Fitting a helical minibinder to the strands of NapD

A surface built from β-strands offers a helical binder an awkward mix of chemistry. Nonpolar side chains need covering, while backbone groups and charged residues need to keep their hydrogen bonds, either to water or to the binder. Here that surface belongs to the chaperone NapD from Desulfobulbus sp., and the binder has 88 residues.

Target sequence: MLIHTRLFMVVGGVVITVSPADKREVELALIKLMGVQVYGSDEEGNIIATITSEDEATMNTVIENINVLAPVTRVHIAYLNNDTVDDNFM

Starting binder: MSFFLVLKFFPNLSEEQRKSFIENVLDEYDYTFDDILRALEDYFAAEEGKREVLEVFAANLDEIGEAIGVSSEEVEKIRSLIDEYLSQ

The two are predicted to dock like this:
């Protein structure tokens, strides 16, 4: 049986602000989220992360899940764009 | 957010993403010429792997400088510092 699947990707970059004391804990929580990669952080508690998701609705859900982490004070969207990837399974 | 982190992230962005990042992030933070100099000093002291960061910064320096609001004289000083480092 042949299954044809299309992958639609939304890619975003965010700056996540936490207190410096909570930074490590938040970074560990972030890497458990689907499609989230932590790129780096500074000593002031700013974390840059990238998010890849299937569509805009999923992206918004991931961003909301980050926003509700108790130590997170702000999530700032640095960029958001759409990529489409076709993938054929035989 | 430190300018060091801004510069580290910048090479990972496409040309379109760089434009969005400049417009959406650099306008939100009150960066100064001194912030740029401090970040450059840290990169010049770094062990390895910083050449691409500095090359990308220099290539986008006019646009970044305009977004931050540094003078043309300050931009040219920054360019000179980067060029001197890269010539070694």
């Amino acid at each position: 049986m042949l299954i044809h699947t299309r992958l639609f990707m939304v890619v975003g970059g965010v700056v996540i602000t936490v207190s410096p004391a909570d930074k490590r804990e938040v970074e560990l929580a972030l890497i458990k989220l689907m499609g989230v990669q932590v790129y780096g952080s500074d000593e002031e508690g700013n974390i840059i992360a990238t998010i890849t998701s299937e569509d805009e609705a999923t992206m918004n859900t991931v961003i909301e899940n980050i926003n509700v982490l108790a130590p997170v004070t702000r999530v700032h969207i640095a960029y958001l764009n759409n990529d489409t990837v076709d993938d054929n399974f035989m | 957010m430190s300018f060091f982190l801004v510069l580290k992230f910048f090479p990972n962005l496409s040309e379109e993403q760089r434009k969005s990042f400049i417009e959406n992030v650099l306008d939100e933070y009150d960066y100064t010429f001194d912030d740029i100099l401090r970040a450059l000093e840290d990169y010049f002291a770094a062990e390895e792997g910083k050449r691409e960061v500095l090359e990308v910064f220099a290539a986008n320096l006019d646009e970044i400088g305009e977004a931050i609001g540094v003078s043309s004289e300050e931009v040219e000083k920054i360019r000179s510092l980067i060029d001197e480092y890269l010539s070694q």

All structures and changes in binding described here are calculated from modelled complexes, not measured. Each step mutates the parent, meaning the best design so far, and is compared with it. At the outset, the binder's N-terminus and first helix lie along the target's Y39 to D42 and I48, while its second helix runs past the target's H76 to Y79.

Step 1. The mutation F21->N changes a residue of the binder's second helix that rests against the target's A78. Predicted affinity is much lower. The model cannot place the variant reliably, so there are no new contacts to read. A small amide probably cannot replace the nonpolar bulk of the ring, which may support the binder's own fold as well as cover the alanine.

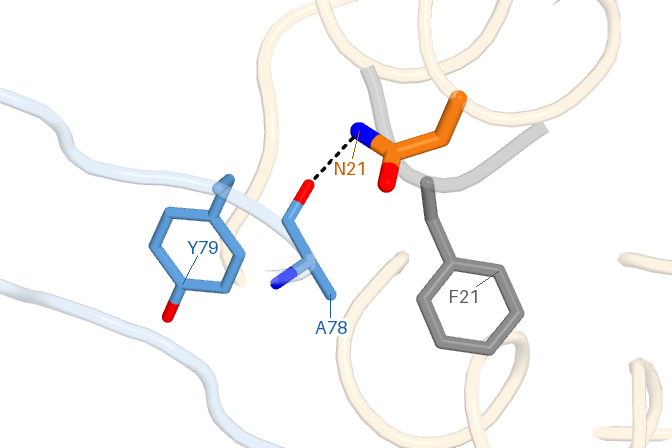
F21->N near the target's A78 and Y79, with the old side chain in gray, the new one in orange and target residues in blue. Dashes in these pictures mark polar contacts in a single prediction; the text follows the consensus of the predictions, so the two can differ.

Step 2. In the binder's first helix, L5->Y replaces a leucine that touches the target's G40, S41, D42 and I48. Predicted affinity falls sharply, and no trustworthy complex emerges. The leucine lies close to a strand, and a long, rigid phenol may not fit there.

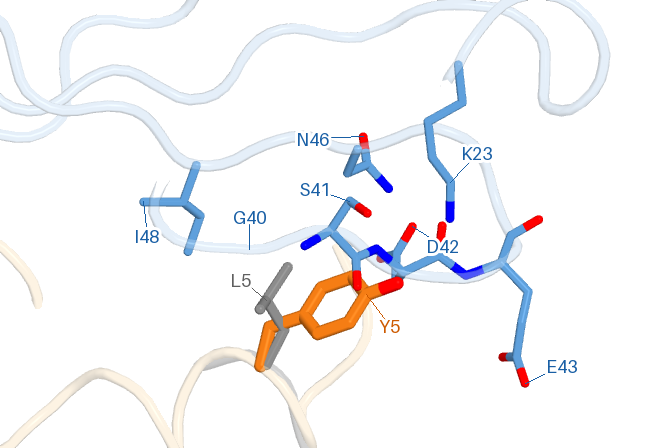
L5->Y, laid onto the parent's pose, with the target's G40, S41, D42 and I48 among the residues drawn.

Step 3. V25->I adds one carbon to a second-helix residue in contact with the target's A78. Predicted affinity is essentially unchanged, and the parent stays. The isoleucine keeps A78 and also reaches H76, so there seems to be room for the extra carbon but little to gain from it.

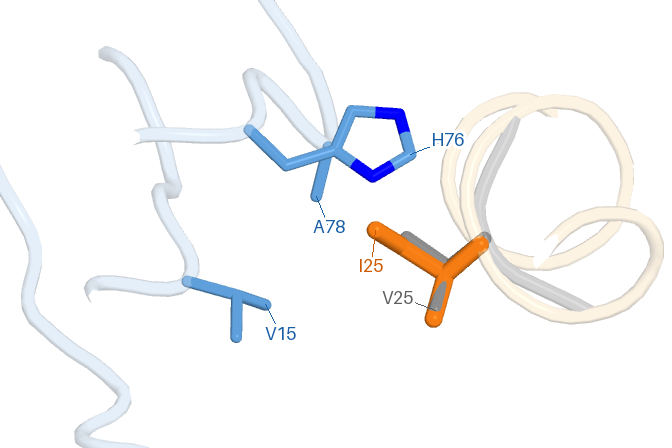
V25->I beside the target's V15, H76 and A78.

Step 4. L5->A and F21->L shrink two binder residues, the first lying against the target's G40 to D42 and I48, the second against A78. The pair gives much lower predicted affinity and no dependable binding mode. Both mutations remove nonpolar surface, and either could be responsible.

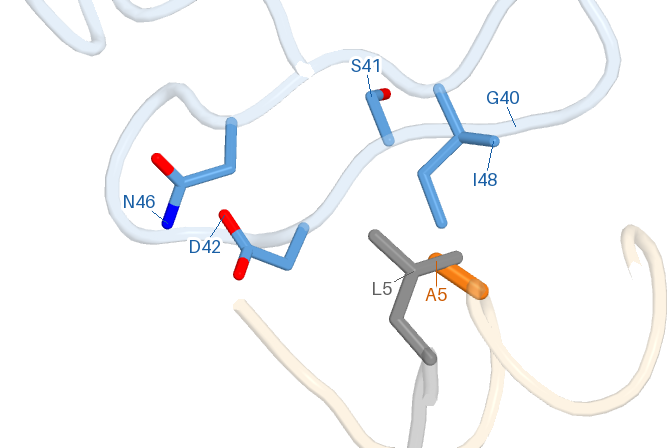
L5->A with the target's G40, S41, D42, N46 and I48.

Step 5. F9->M alters a first-helix ring that spans the target's Y39, I48, T50 and Y79. Predicted affinity is lower. Methionine keeps Y39 and I48 but loses T50 and Y79, and the binder's K8 no longer leans against Y39. A narrow, flexible chain apparently cannot bridge these strands as the broad ring does.

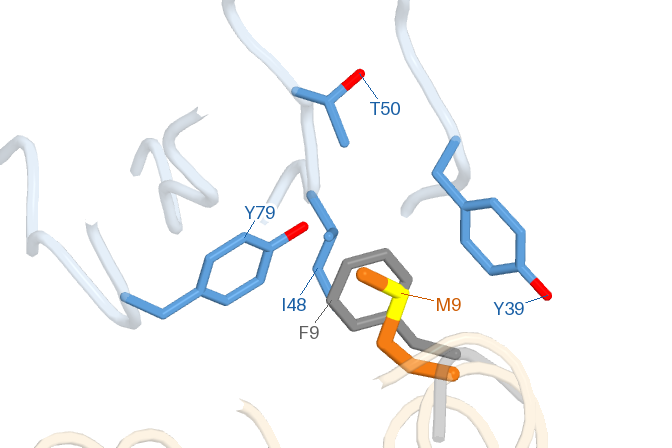
F9->M among the target's Y39, I48, T50 and Y79.

Step 6. L13->F and Y29->W enlarge two binder loop residues, of which L13 touches the target's Y79 and Y29 hydrogen-bonds to R74. Predicted affinity drops steeply, with the binder's position left uncertain. Phenylalanine could crowd Y79, and tryptophan lacks the tyrosine hydroxyl, but the two effects cannot be separated.

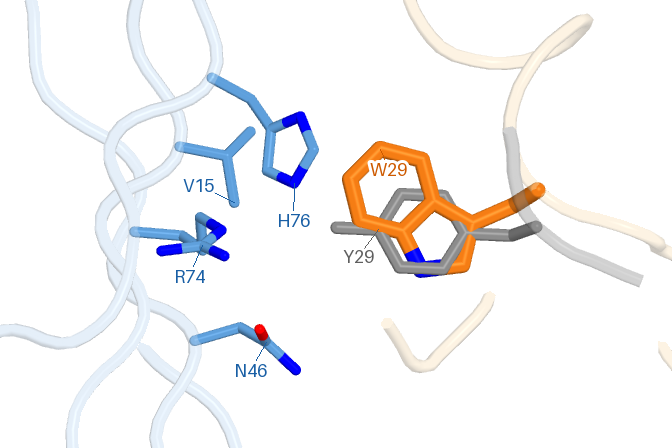
Y29->W near the target's V15, N46, R74 and H76.

Step 7. S20->V and E28->I both fall in the binder's second helix, where S20 meets the target's Y79 and E28 lies against H76. The result is far lower predicted affinity, without a credible docked structure. Two β-branched residues may weaken the helix, and the pair also removes a negative charge near the target's R74. Neither mutation can be singled out.

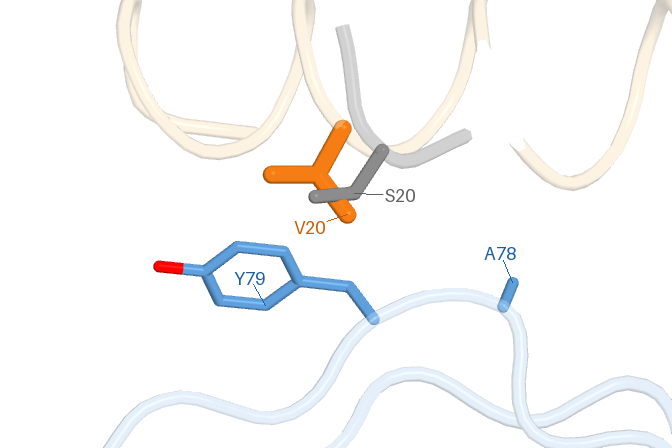
S20->V beside the target's A78 and Y79.

Step 8. A59->E changes a residue in the binder's fourth helix that makes no consistent contact with the target. Predicted affinity is higher, and this variant becomes the parent. The glutamate has no regular partner on the target either. Around the target's Y39, the binder's L5 gains a contact, K8 keeps only its backbone hydrogen bond, and N12 loses both its hydrogen bond and its packing. These shifts do not explain the gain, which may be an indirect effect of charge or of the binder's fold.

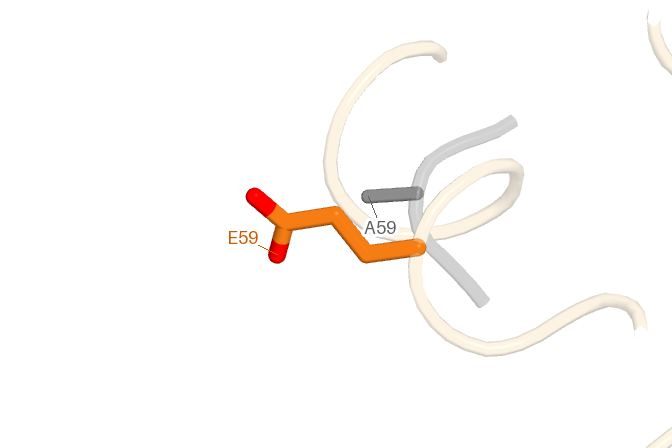
A59->E, with no target residue close enough to be drawn.

Step 9. Q17->M and S20->M replace two second-helix residues that touch the target's Y79; in this parent, Q17 also hydrogen-bonds to the target's N81. Predicted affinity is much lower, and the model settles on no clear arrangement. Methionine cannot reproduce the amide's hydrogen bonding, which is a plausible cause, though position 20 changes too.

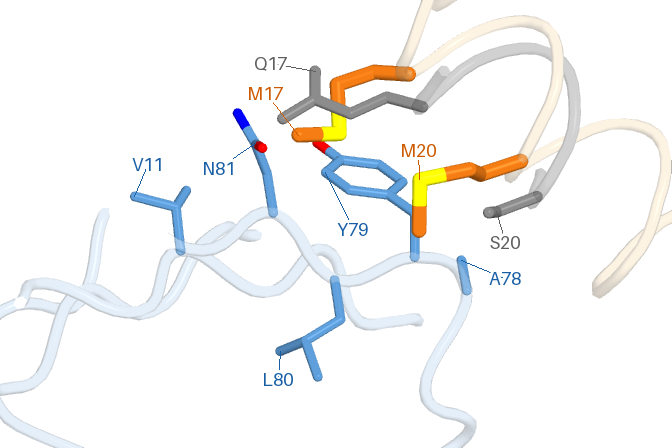
Q17->M and S20->M near the target's A78, Y79 and N81.

Step 10. L5->N and F21->R put polar side chains where the binder's leucine covers the target's Y39, S41, D42 and I48 and its phenylalanine covers A78. A large fall in predicted affinity follows, again without a reliable complex. Burying an amide or a charge is costly unless partners replace the lost water, and either mutation might incur that cost.

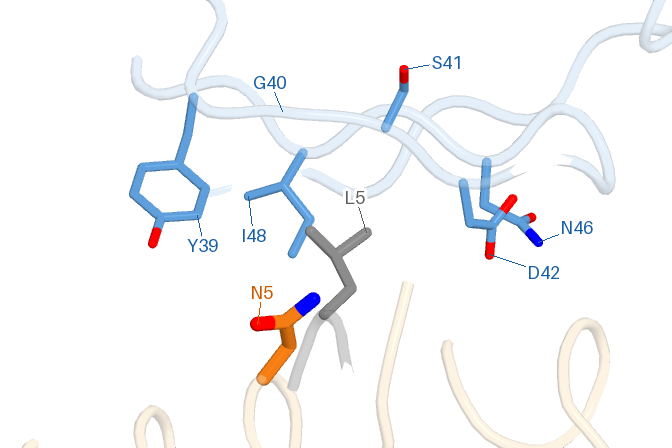
L5->N, laid onto the parent's pose, with the target's Y39 to D42, N46 and I48.

Step 11. Q17->A trims the binder glutamine that lies against the target's Y79 and hydrogen-bonds to N81. Predicted affinity is far lower. Alanine still touches Y79, but the bond to N81 is gone, and at the target's Y39 the binder's N12 regains contact while L5 loses it. This suggests that the glutamine's reach and amide matter, and that losing them could be enough to account for step 9.

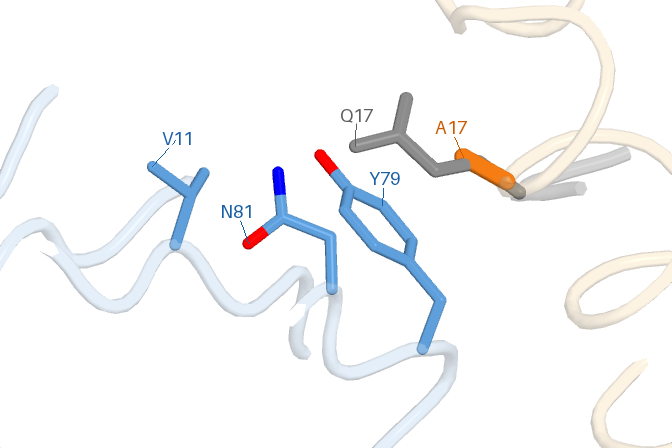
Q17->A with the target's V11, Y79 and N81.

Step 12. K8->G removes the side chain of a first-helix residue whose backbone hydrogen-bonds to the target's Y39. Predicted affinity rises, and the glycine joins E59 in the parent. The original bond survives and two more backbone hydrogen bonds appear, from the binder's F9 to Y39 and from its M1 to the target's E44. Glycine usually destabilizes a helix, but here it may let the main chain settle more favorably against the target.

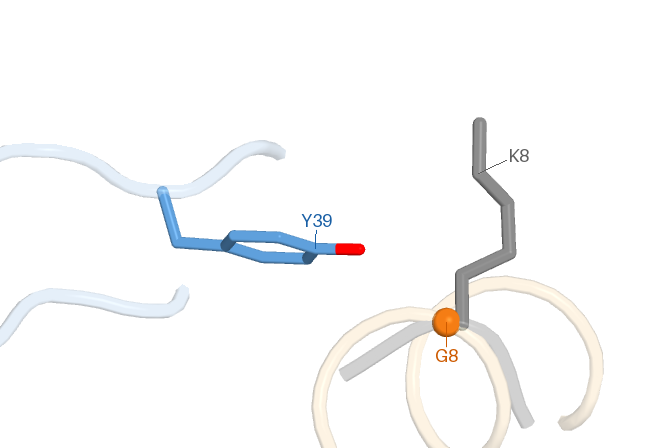
K8->G next to the target's Y39.

Step 13. S20->L changes the second-helix serine touching the target's Y79, while N60->D changes a fourth-helix residue with no persistent target contact. Together they give higher predicted affinity, and both are carried forward. L20 still meets Y79, and D60 remains without a regular partner. Leucine suits a helix and could cover more of the aromatic ring, while the aspartate adds an acid beside E59, so the credit cannot be assigned. Valine and methionine at position 20 each came with a different second mutation, which prevents a direct comparison.

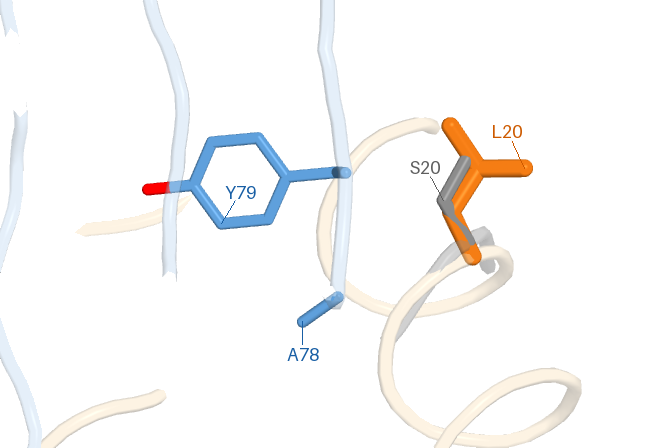
S20->L beside the target's A78 and Y79.

Step 14. M1->F replaces the binder's first residue, which touches the target's V15, N46 and I48 and bonds through its backbone to E44. With it comes L5->I, at the leucine now lying against the target's Y39, G40, S41 and I48. Predicted affinity is sharply lower, and the placement becomes doubtful. Both residues stay hydrophobic, so shape is the likely problem at one or both positions.

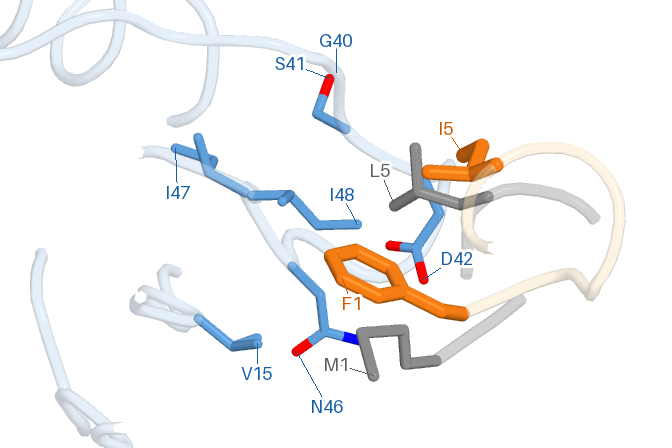
M1->F and L5->I near the target's V15, G40 to D42, N46 and I48.

Step 15. L5->H alone tests the same binder leucine against the target's Y39, G40, S41 and I48. The variant has much lower predicted affinity and no convincing bound structure. Like tyrosine, histidine brings a flat ring with polar atoms to a spot that seems to suit a compact aliphatic group.

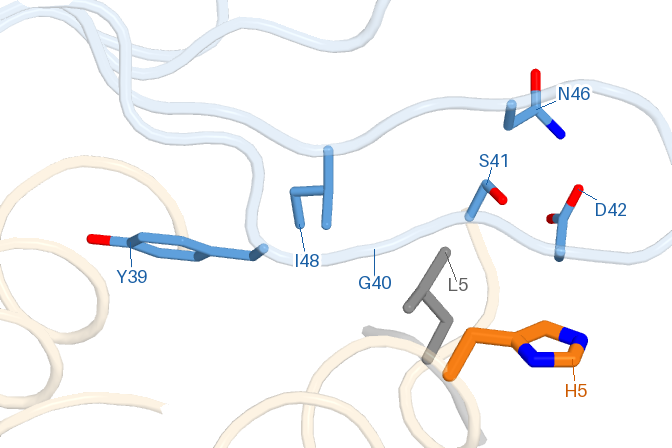
L5->H with the target's Y39 to D42, N46 and I48.

Step 16. L5->Q and L13->F change the binder leucines that contact, respectively, the target's Y39 to S41 and I48, and its Y79. Predicted affinity falls a long way, and the model finds no dependable fit. A polar group at position 5 could be enough, but F13, which also appears in step 6, is never tested alone.

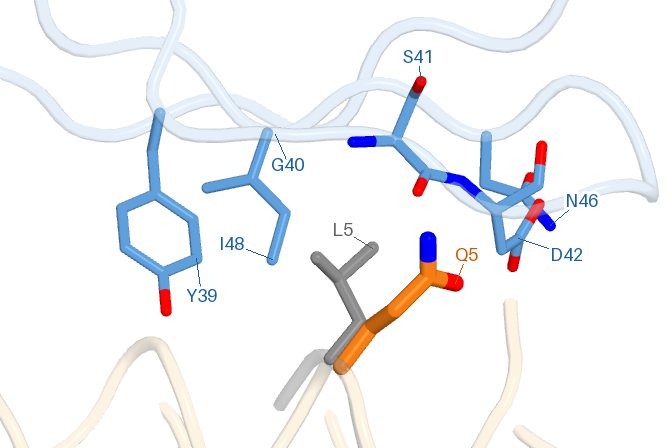
L5->Q, laid onto the parent's pose, with the target's Y39 to D42, N46 and I48.

The best design is the parent from step 13, carrying K8->G, S20->L, A59->E and N60->D. Its predicted affinity is much higher than that of the starting binder, and its interface is modelled with confidence.

Final binder: MSFFLVLGFFPNLSEEQRKLFIENVLDEYDYTFDDILRALEDYFAAEEGKREVLEVFAEDLDEIGEAIGVSSEEVEKIRSLIDEYLSQ

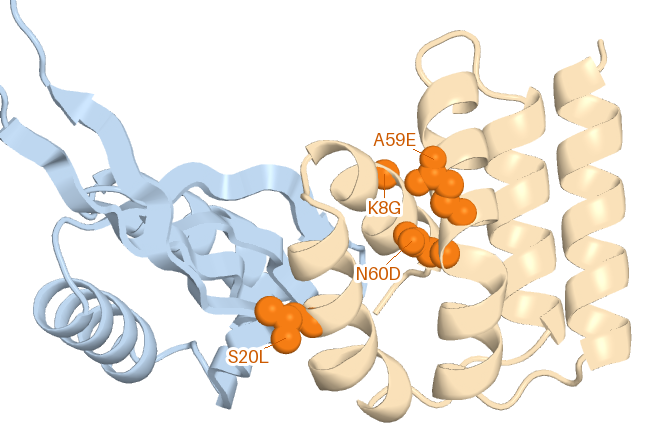
The whole final complex, with the target in pale blue, the binder in pale orange and side chains that differ from the start as orange spheres.

The predictions favor a binder that covers NapD's strands with closely fitted nonpolar side chains and adds hydrogen bonds around them. Single mutations support leucine at binder position 5 against the target's Y39 to S41 and I48, phenylalanine at 9 bridging Y39, I48, T50 and Y79, phenylalanine at 21 over A78, and glutamine at 17 reaching N81. Glycine is preferred to lysine at 8, and either valine or isoleucine serves at 25. Glutamate at 59 is favored for reasons the contacts leave open, and leucine at 20 is supported only together with aspartate at 60.

The remaining contacts are less well tested. The binder's M1 covers the target's V15, N46 and I48, L13 touches Y79, S2 hydrogen-bonds to D42, and N24 to H76 and A78, while the target's R74 forms a salt bridge with E28 and a hydrogen bond with Y29. The predictions argue against polar rings at position 5, a thinner side chain at 9, a small polar one at 21 and shortening 17. They also give no encouragement to adding hydrophobic bulk indiscriminately, since every pair that introduces a larger ring at 1, 13 or 29 has much lower predicted affinity.